How does a small protein grip a surface made largely of polar side chains and exposed backbone? Water already serves such groups well, so a binder must replace the hydrogen bonds it displaces while covering what little greasy surface there is. That is the problem at this site on a GTP pyrophosphokinase from an unclassified Bacillota bacterium.

The target, possibly one domain of the enzyme: MIELRFDLEDPWIKKAYELALNLHRGQVDKSGKPYIHHLIEVANQVEGRDAIMVALLHDAMEDQGVTTKFLQNQGFECNVIEAIVLLTKTGDDYISYIMKIKENPLARVVKIADMRHNSDLSRLKNISEKDIERKEKYTKSIQLLSD

The starting 94-residue minibinder: SSEEVENLIADVDADLFPPGVNAEKAIAKLRKIIEKYPDADLEKIIEGYEKMVKKLEKHEKRTPEPNKEILRRRIEAAKELIKVLEEAKKKRNQ

Backbone model:
């Protein structure tokens, strides 16, 4: 069972967690594990209510078709929604995407945690050359986001 | 107003997501919106659901059973909403 390092007594963290759990029910990661485990690991690596909420929801728009209006009607604040929007790819080139994230503190810390988890080769049963290339790309991107 | 319609569509969407899919309730809500707001931009709403379906189908293809069925039900409900919107759009053009 995966450990939660964030406080579900906080009603907004609880709301974000339950929404993520239900939205991603049925989705699996590359290794066949429930996608919610990835979201929990990213949330475990950030601090503060808003960053935890962004981490839990950062793929809701990308993967499940959730809209900014839906999130607004759920009561999430503009700063949280803005960070989720920045973390959602729009077809821009990769560097432009990363640079927009870098300028938003919530999006930046969540993206760093996301890339660290996605590039952790110990999670994979079989490591391909593509996996190694992805880790190298993410290492460079994390350096850029950290500068 | 356009913002009022967007709020009501978000409420329709709530029946496609947690805790589960209630297609009949979603459709009933959508039909009320179509009746009450004759100026609603049905094409924009259709585009929204089409984008949702594309994203869900991408993940459904890579998801093994039994979890695949959860995604399939959500996709099917969204497609039913598109069908209702297409019928309404056609009727308004008559």
């Amino acid at each position: 069972m995966i450990e939660l390092r964030f406080d579900l007594e906080d009603p907004w963290i609880k709301k974000a967690y339950e929404l993520a759990l239900n939205l991603h029910r049925g989705q699996v990661d590359k290794s066949g594990k429930p996608y919610i485990h990835h979201l929990i690991e990213v949330a475990n690596q950030v601090e503060g209510r808003d960053a935890i909420m962004v981490a839990l929801l950062h793929d809701a728009m990308e993967d499940q078709g959730v809209t900014t209006k839906f999130l607004q009607n759920q009561g999430f604040e503009c700063n949280v929604i803005e960070a989720i929007v920045l973390l959602t790819k729009t077809g821009d080139d990769y560097i432009s995407y990363i640079m927009k994230i870098k300028e938003n503190p919530l999006a930046r810390v969540v993206k760093i945690a996301d890339m660290r988890h996605n590039s952790d080769l110990s999670r994979l049963k079989n490591i391909s050359e593509k996996d190694i290339e992805r880790k190298e790309k993410y290492t460079k991107s994390i350096q850029l986001l950290s500068d | 107003s356009s913002e009022e319609v967007e709020n009501l569509i978000a409420d329709v969407d709530a029946d496609l997501f947690p805790p589960g899919v209630n297609a009949e309730k979603a459709i009933a809500k959508l039909r009320k919106i179509i009746e009450k707001y004759p100026d609603a931009d049905l094409e924009k709403i259709i585009e929204g659901y089409e984008k949702m379906v594309k994203k869900l189908e991408k993940h459904e293809k890579r998801t093994p059973e039994p979890n695949k069925e959860i995604l399939r039900r959500r996709i099917e409900a969204a497609k039913e909403l598109i069908k209702v919107l297409e019928e309404a759009k056609k009727k308004r053009n008559q």

All structures and binding effects here are computed, with none measured in the lab. Each variant is compared with the template, the best design up to that point.

## Two tyrosines

What does E3Y+F17Y do in the binder's helix 1? The modelled interaction gets weaker. Neither the start nor the variant has a reliable pose, so contacts cannot say why, and the start remains the template.

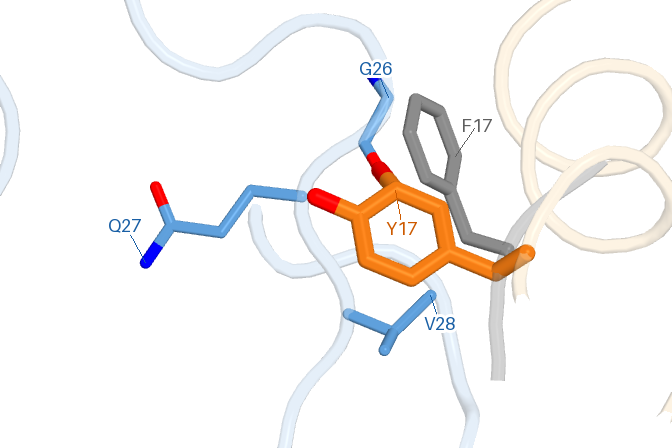
F17Y near target G26, Q27 and V28, with the old binder laid onto the new pose, the old side chain gray, the new one orange and target residues blue. These views use one predicted model apiece and draw its polar contacts as dashes; the description keeps to bonds found in a majority of the models.

## Lysine at 14

How does A14K fare in the same helix? It is predicted to boost binding and becomes the template. The binder now docks in a credible pose, with its K14 against the target's F70. Lysine's long hydrocarbon stem may cover ring surface that alanine cannot reach.

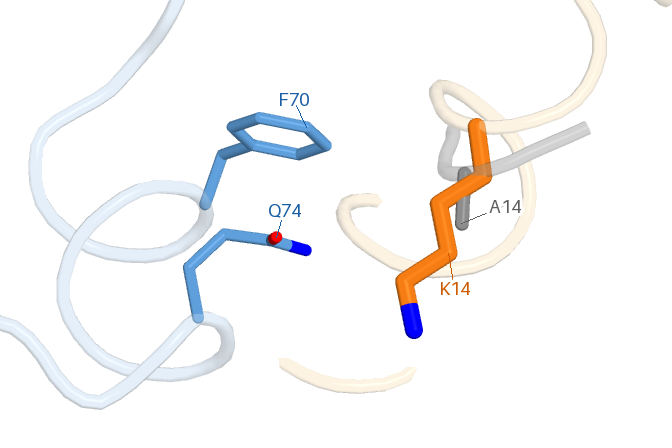
A14K beside target F70 and Q74.

## Glutamine at 67

Does N67Q, one extra carbon in helix 4, matter? The swap is predicted to be damaging and is dropped. Both amides rest on the target's G26, but the binder's P18 loses touch with target R25. Perhaps the longer side chain nudges the binder away from this loop.

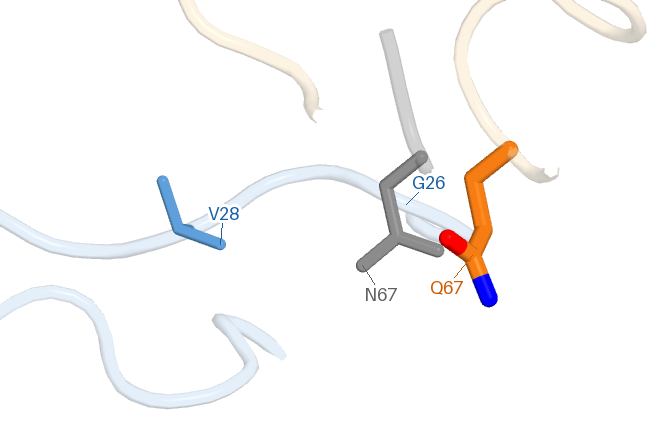
N67Q with target G26 and V28.

## Isoleucine at 71

What about L71I, also in helix 4? The modelled interaction gets much weaker, so leucine stays. It only grazes the target's G26, yet with isoleucine the pose becomes uncertain. So faint a contact does not explain the loss.

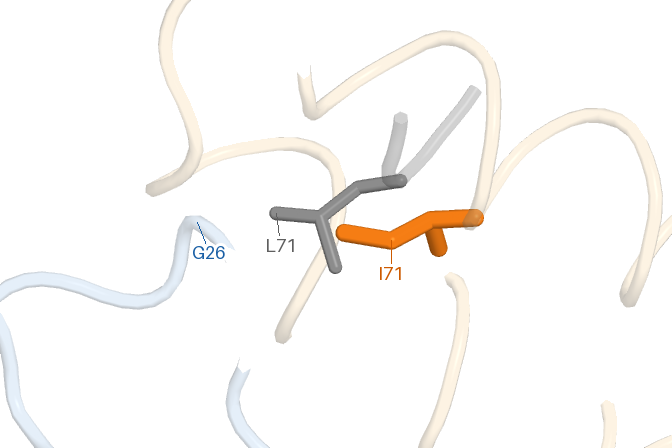
L71I near target G26.

## Serine at 55

What follows from K55S in helix 3? Predicted binding diminishes, and the template stands. The binder's K55 hydrogen-bonds to the backbone of target M61 and E62 and lies against E62 and D63. Serine leaves no dependable pose, probably because this acidic patch calls for lysine's reach and positive charge.

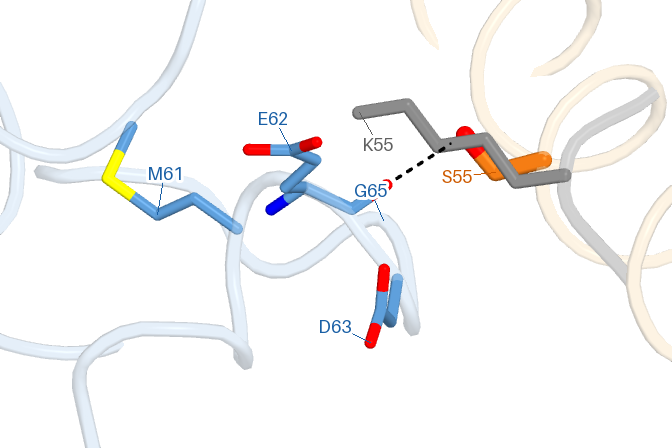
K55S facing target M61, E62, D63 and G65.

## A pair of amides

How does P18Q+H59N change things? The modelled interaction gets much stronger, and both swaps enter the template.

In the binder's loop, P18 lies against target N22 and R25, whereas Q18 meets L19 and hydrogen-bonds to Q74. In helix 3, N59 keeps histidine's contacts with target Q27 and D63, adding hydrogen bonds to Q27 and the D63 backbone. Nearby, the binder's F17 gains target Q64, while its K55 gives up M61 and D63. Amides both donate and accept hydrogen bonds, which plausibly suits this polar surface, though the credit belongs to the pair.

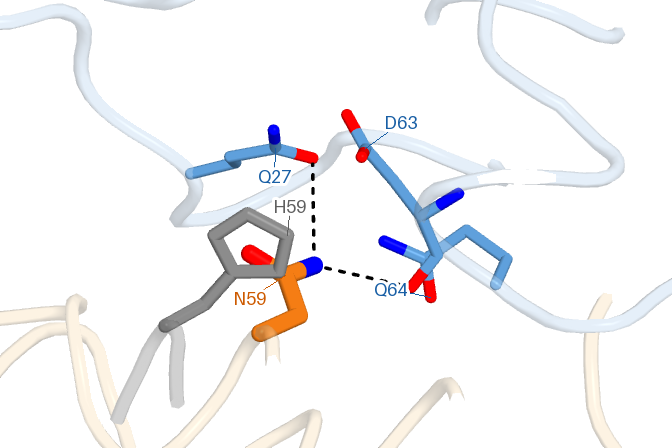
H59N among target Q27, D63 and Q64.

## Positions 14 and 56

What happens with K14L+L56T, in helices 1 and 3? The pair is predicted to be very damaging and is discarded. The binder's L14 settles on target F70, which K14 only brushes in this template, but the smaller T56 nearly loses leucine's contact with target Q64. The binder's F17 also leaves F70, and its Q18 parts from L19 and Q74. Either swap could be responsible.

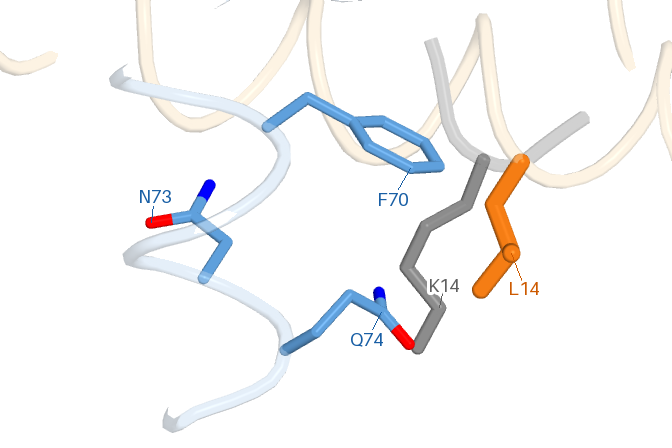
K14L beside target F70, N73 and Q74.

## Glutamate at 18

What does Q18E do in the loop? It is predicted to diminish binding, so glutamine stays. Glutamate holds neither the contact with target L19 nor the hydrogen bond to Q74, and the binder's P19 loses its backbone bond to target R25. The shapes are alike, suggesting that the added charge or missing hydrogen-bond donor is at fault.

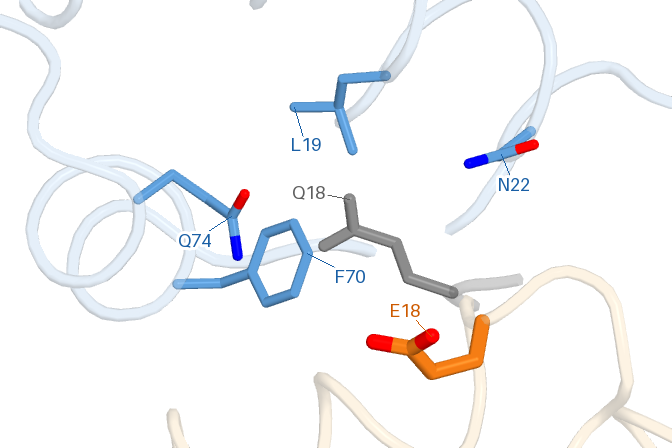
Q18E with target L19, N22, F70 and Q74.

## Leucine at 10

How does helix 1 take A10L? Predicted binding falls sharply, and the swap is dropped. Alanine nestles against the target's K69 and N73, while leucine yields no trustworthy pose. The helices may sit too close here for a bulky side chain.

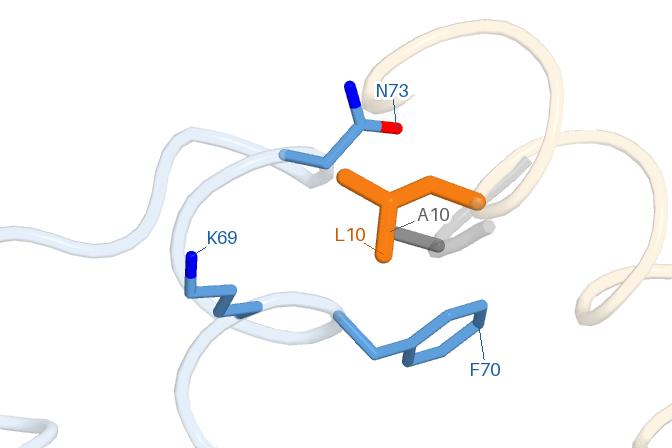
A10L facing target K69, F70 and N73.

## Glycine at 19

What comes of P19G in the loop? It is predicted to be advantageous and joins the template. Proline's backbone hydrogen bond to target R25 gives way to a glancing contact with N22, which hardly explains the gain. Glycine's flexibility might let the loop settle more comfortably.

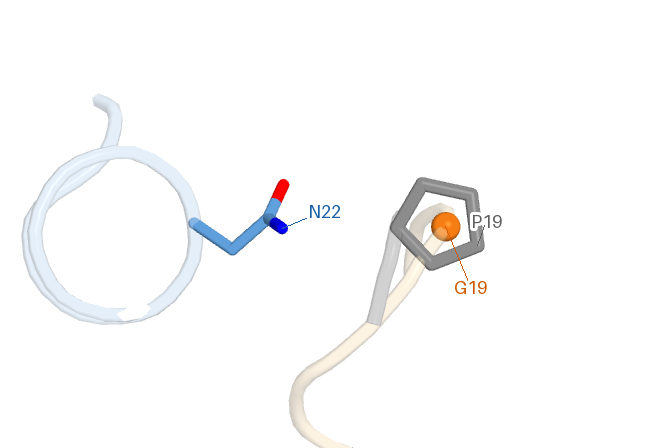
P19G near target N22.

## Valine at 58

Does K58V in helix 3 make a difference? It is predicted to be tolerated, but with no clear gain the template keeps lysine. Valine loses the salt bridge to target E62, and the binder's F17 slips off target F70. The bridge apparently adds little, as is common for charge pairs exposed to water.

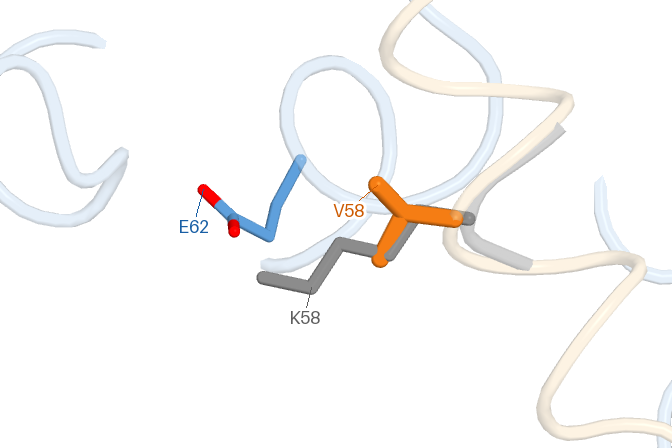
K58V opposite target E62.

## Neighbours in helix 1

What is the effect of D13S+K14I? The modelled interaction weakens greatly, and neither swap is kept. In the template, the binder's D13 leans on target F70 and its K14 now hydrogen-bonds to N73. The variant has no convincing pose. Serine offers less surface and isoleucine has no polar tip, so either could contribute.

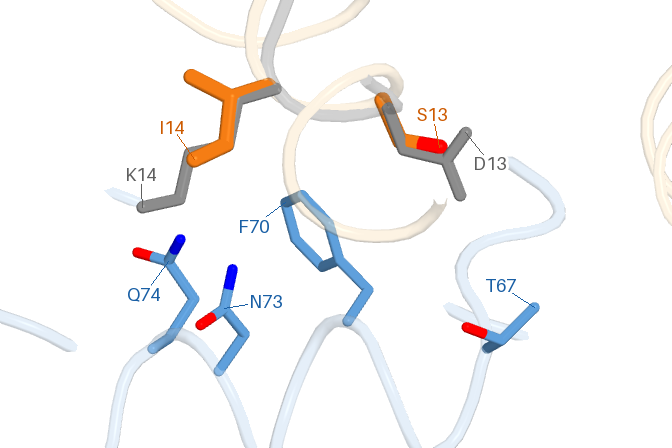
K14I and D13S with target T67, F70, N73 and Q74.

## Threonine at 71

Where does L71T in helix 4 lead? The modelled interaction gets stronger, making this the template. Leucine by now skims target Q64, and threonine makes no lasting contact. The binder's N59 shifts its packing from target D63 to Q27, and its F17 leaves F70, none of which clearly explains the gain. Threonine branches like isoleucine, so its smaller size or polarity may be what counts, though the two are tried on different templates.

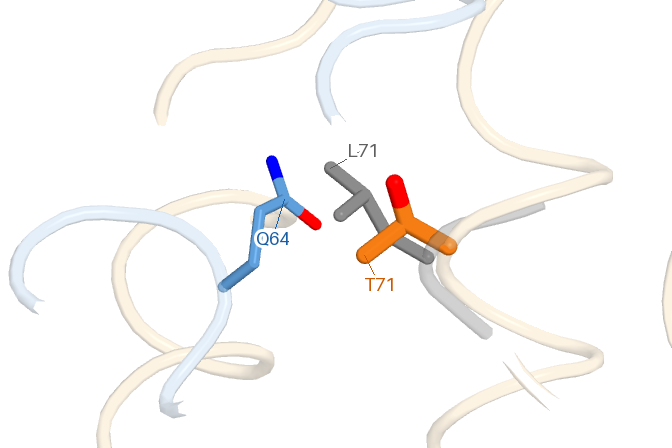
L71T near target Q64.

## Two charge changes

How does A10R+K14E play out in helix 1? It is predicted to diminish binding severely and is set aside. Yet contacts grow: the binder's R10 adds target F70 to alanine's K69 and N73, while its E14 keeps the N73 hydrogen bond, adds one to Q74 and touches F70. The contacts do not account for the result. Crowding or repulsion between binder R10 and target K69 is possible, but neither swap is isolated.

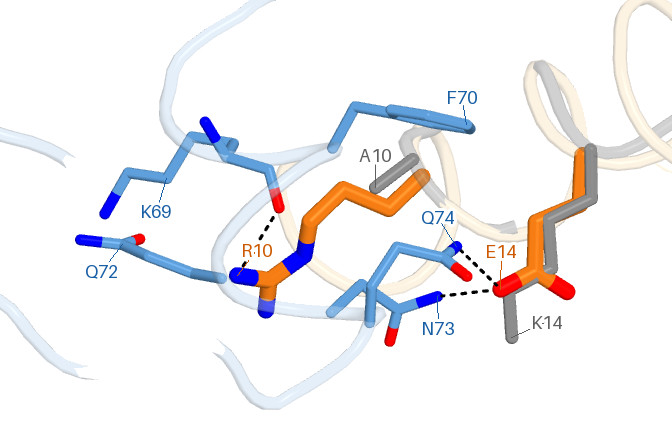
A10R and K14E with target K69, F70, Q72, N73 and Q74.

## Aspartate at 6

What does E6D do in helix 1? Predicted binding is essentially unchanged, and the template retains glutamate. Both acids lie against the target's K69, so length seems to matter little here.

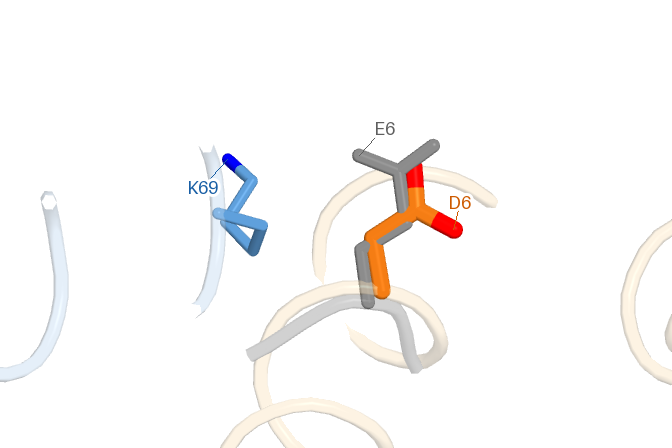
E6D beside target K69.

## What this target wants

The best design carries A14K+P18Q+P19G+H59N+L71T, with a confidently modelled interface and far stronger predicted binding than the start.

Its sequence: SSEEVENLIADVDKDLFQGGVNAEKAIAKLRKIIEKYPDADLEKIIEGYEKMVKKLEKNEKRTPEPNKEITRRRIEAAKELIKVLEEAKKKRNQ

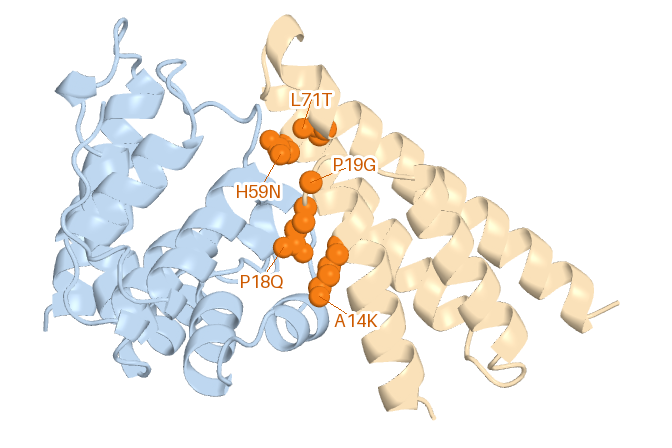
The final complex, target pale blue and binder pale orange, with side chains that differ from the start as orange spheres.

Against the target's K69, F70 and N73, the predictions favor a small alanine at binder position 10 and lysine at 14, with either acid at 6. In the binder's loop, they favor neutral glutamine at 18, reaching target L19 and Q74, followed by glycine.

At the target's acidic E62 and D63, they favor lysine at binder position 55, while the one at 58 is dispensable. Asparagine at 59, introduced alongside glutamine 18, bonds to the target's backbone there. In helix 4, the preferences are asparagine at 67, against target G26, and threonine at 71.

The binder's F17 covers target L23, Q64 and V66, its L56 meets Q64, its R62 pairs with D63, and its R74 hydrogen-bonds to Q64 and the backbone of N22 and L23. None of these is varied alone.

The predictions argue against bulk at binder position 10, glutamate at 18, serine at 55, glutamine at 67 and isoleucine at 71. Every replacement of lysine 14 also fares badly, though always alongside a second swap.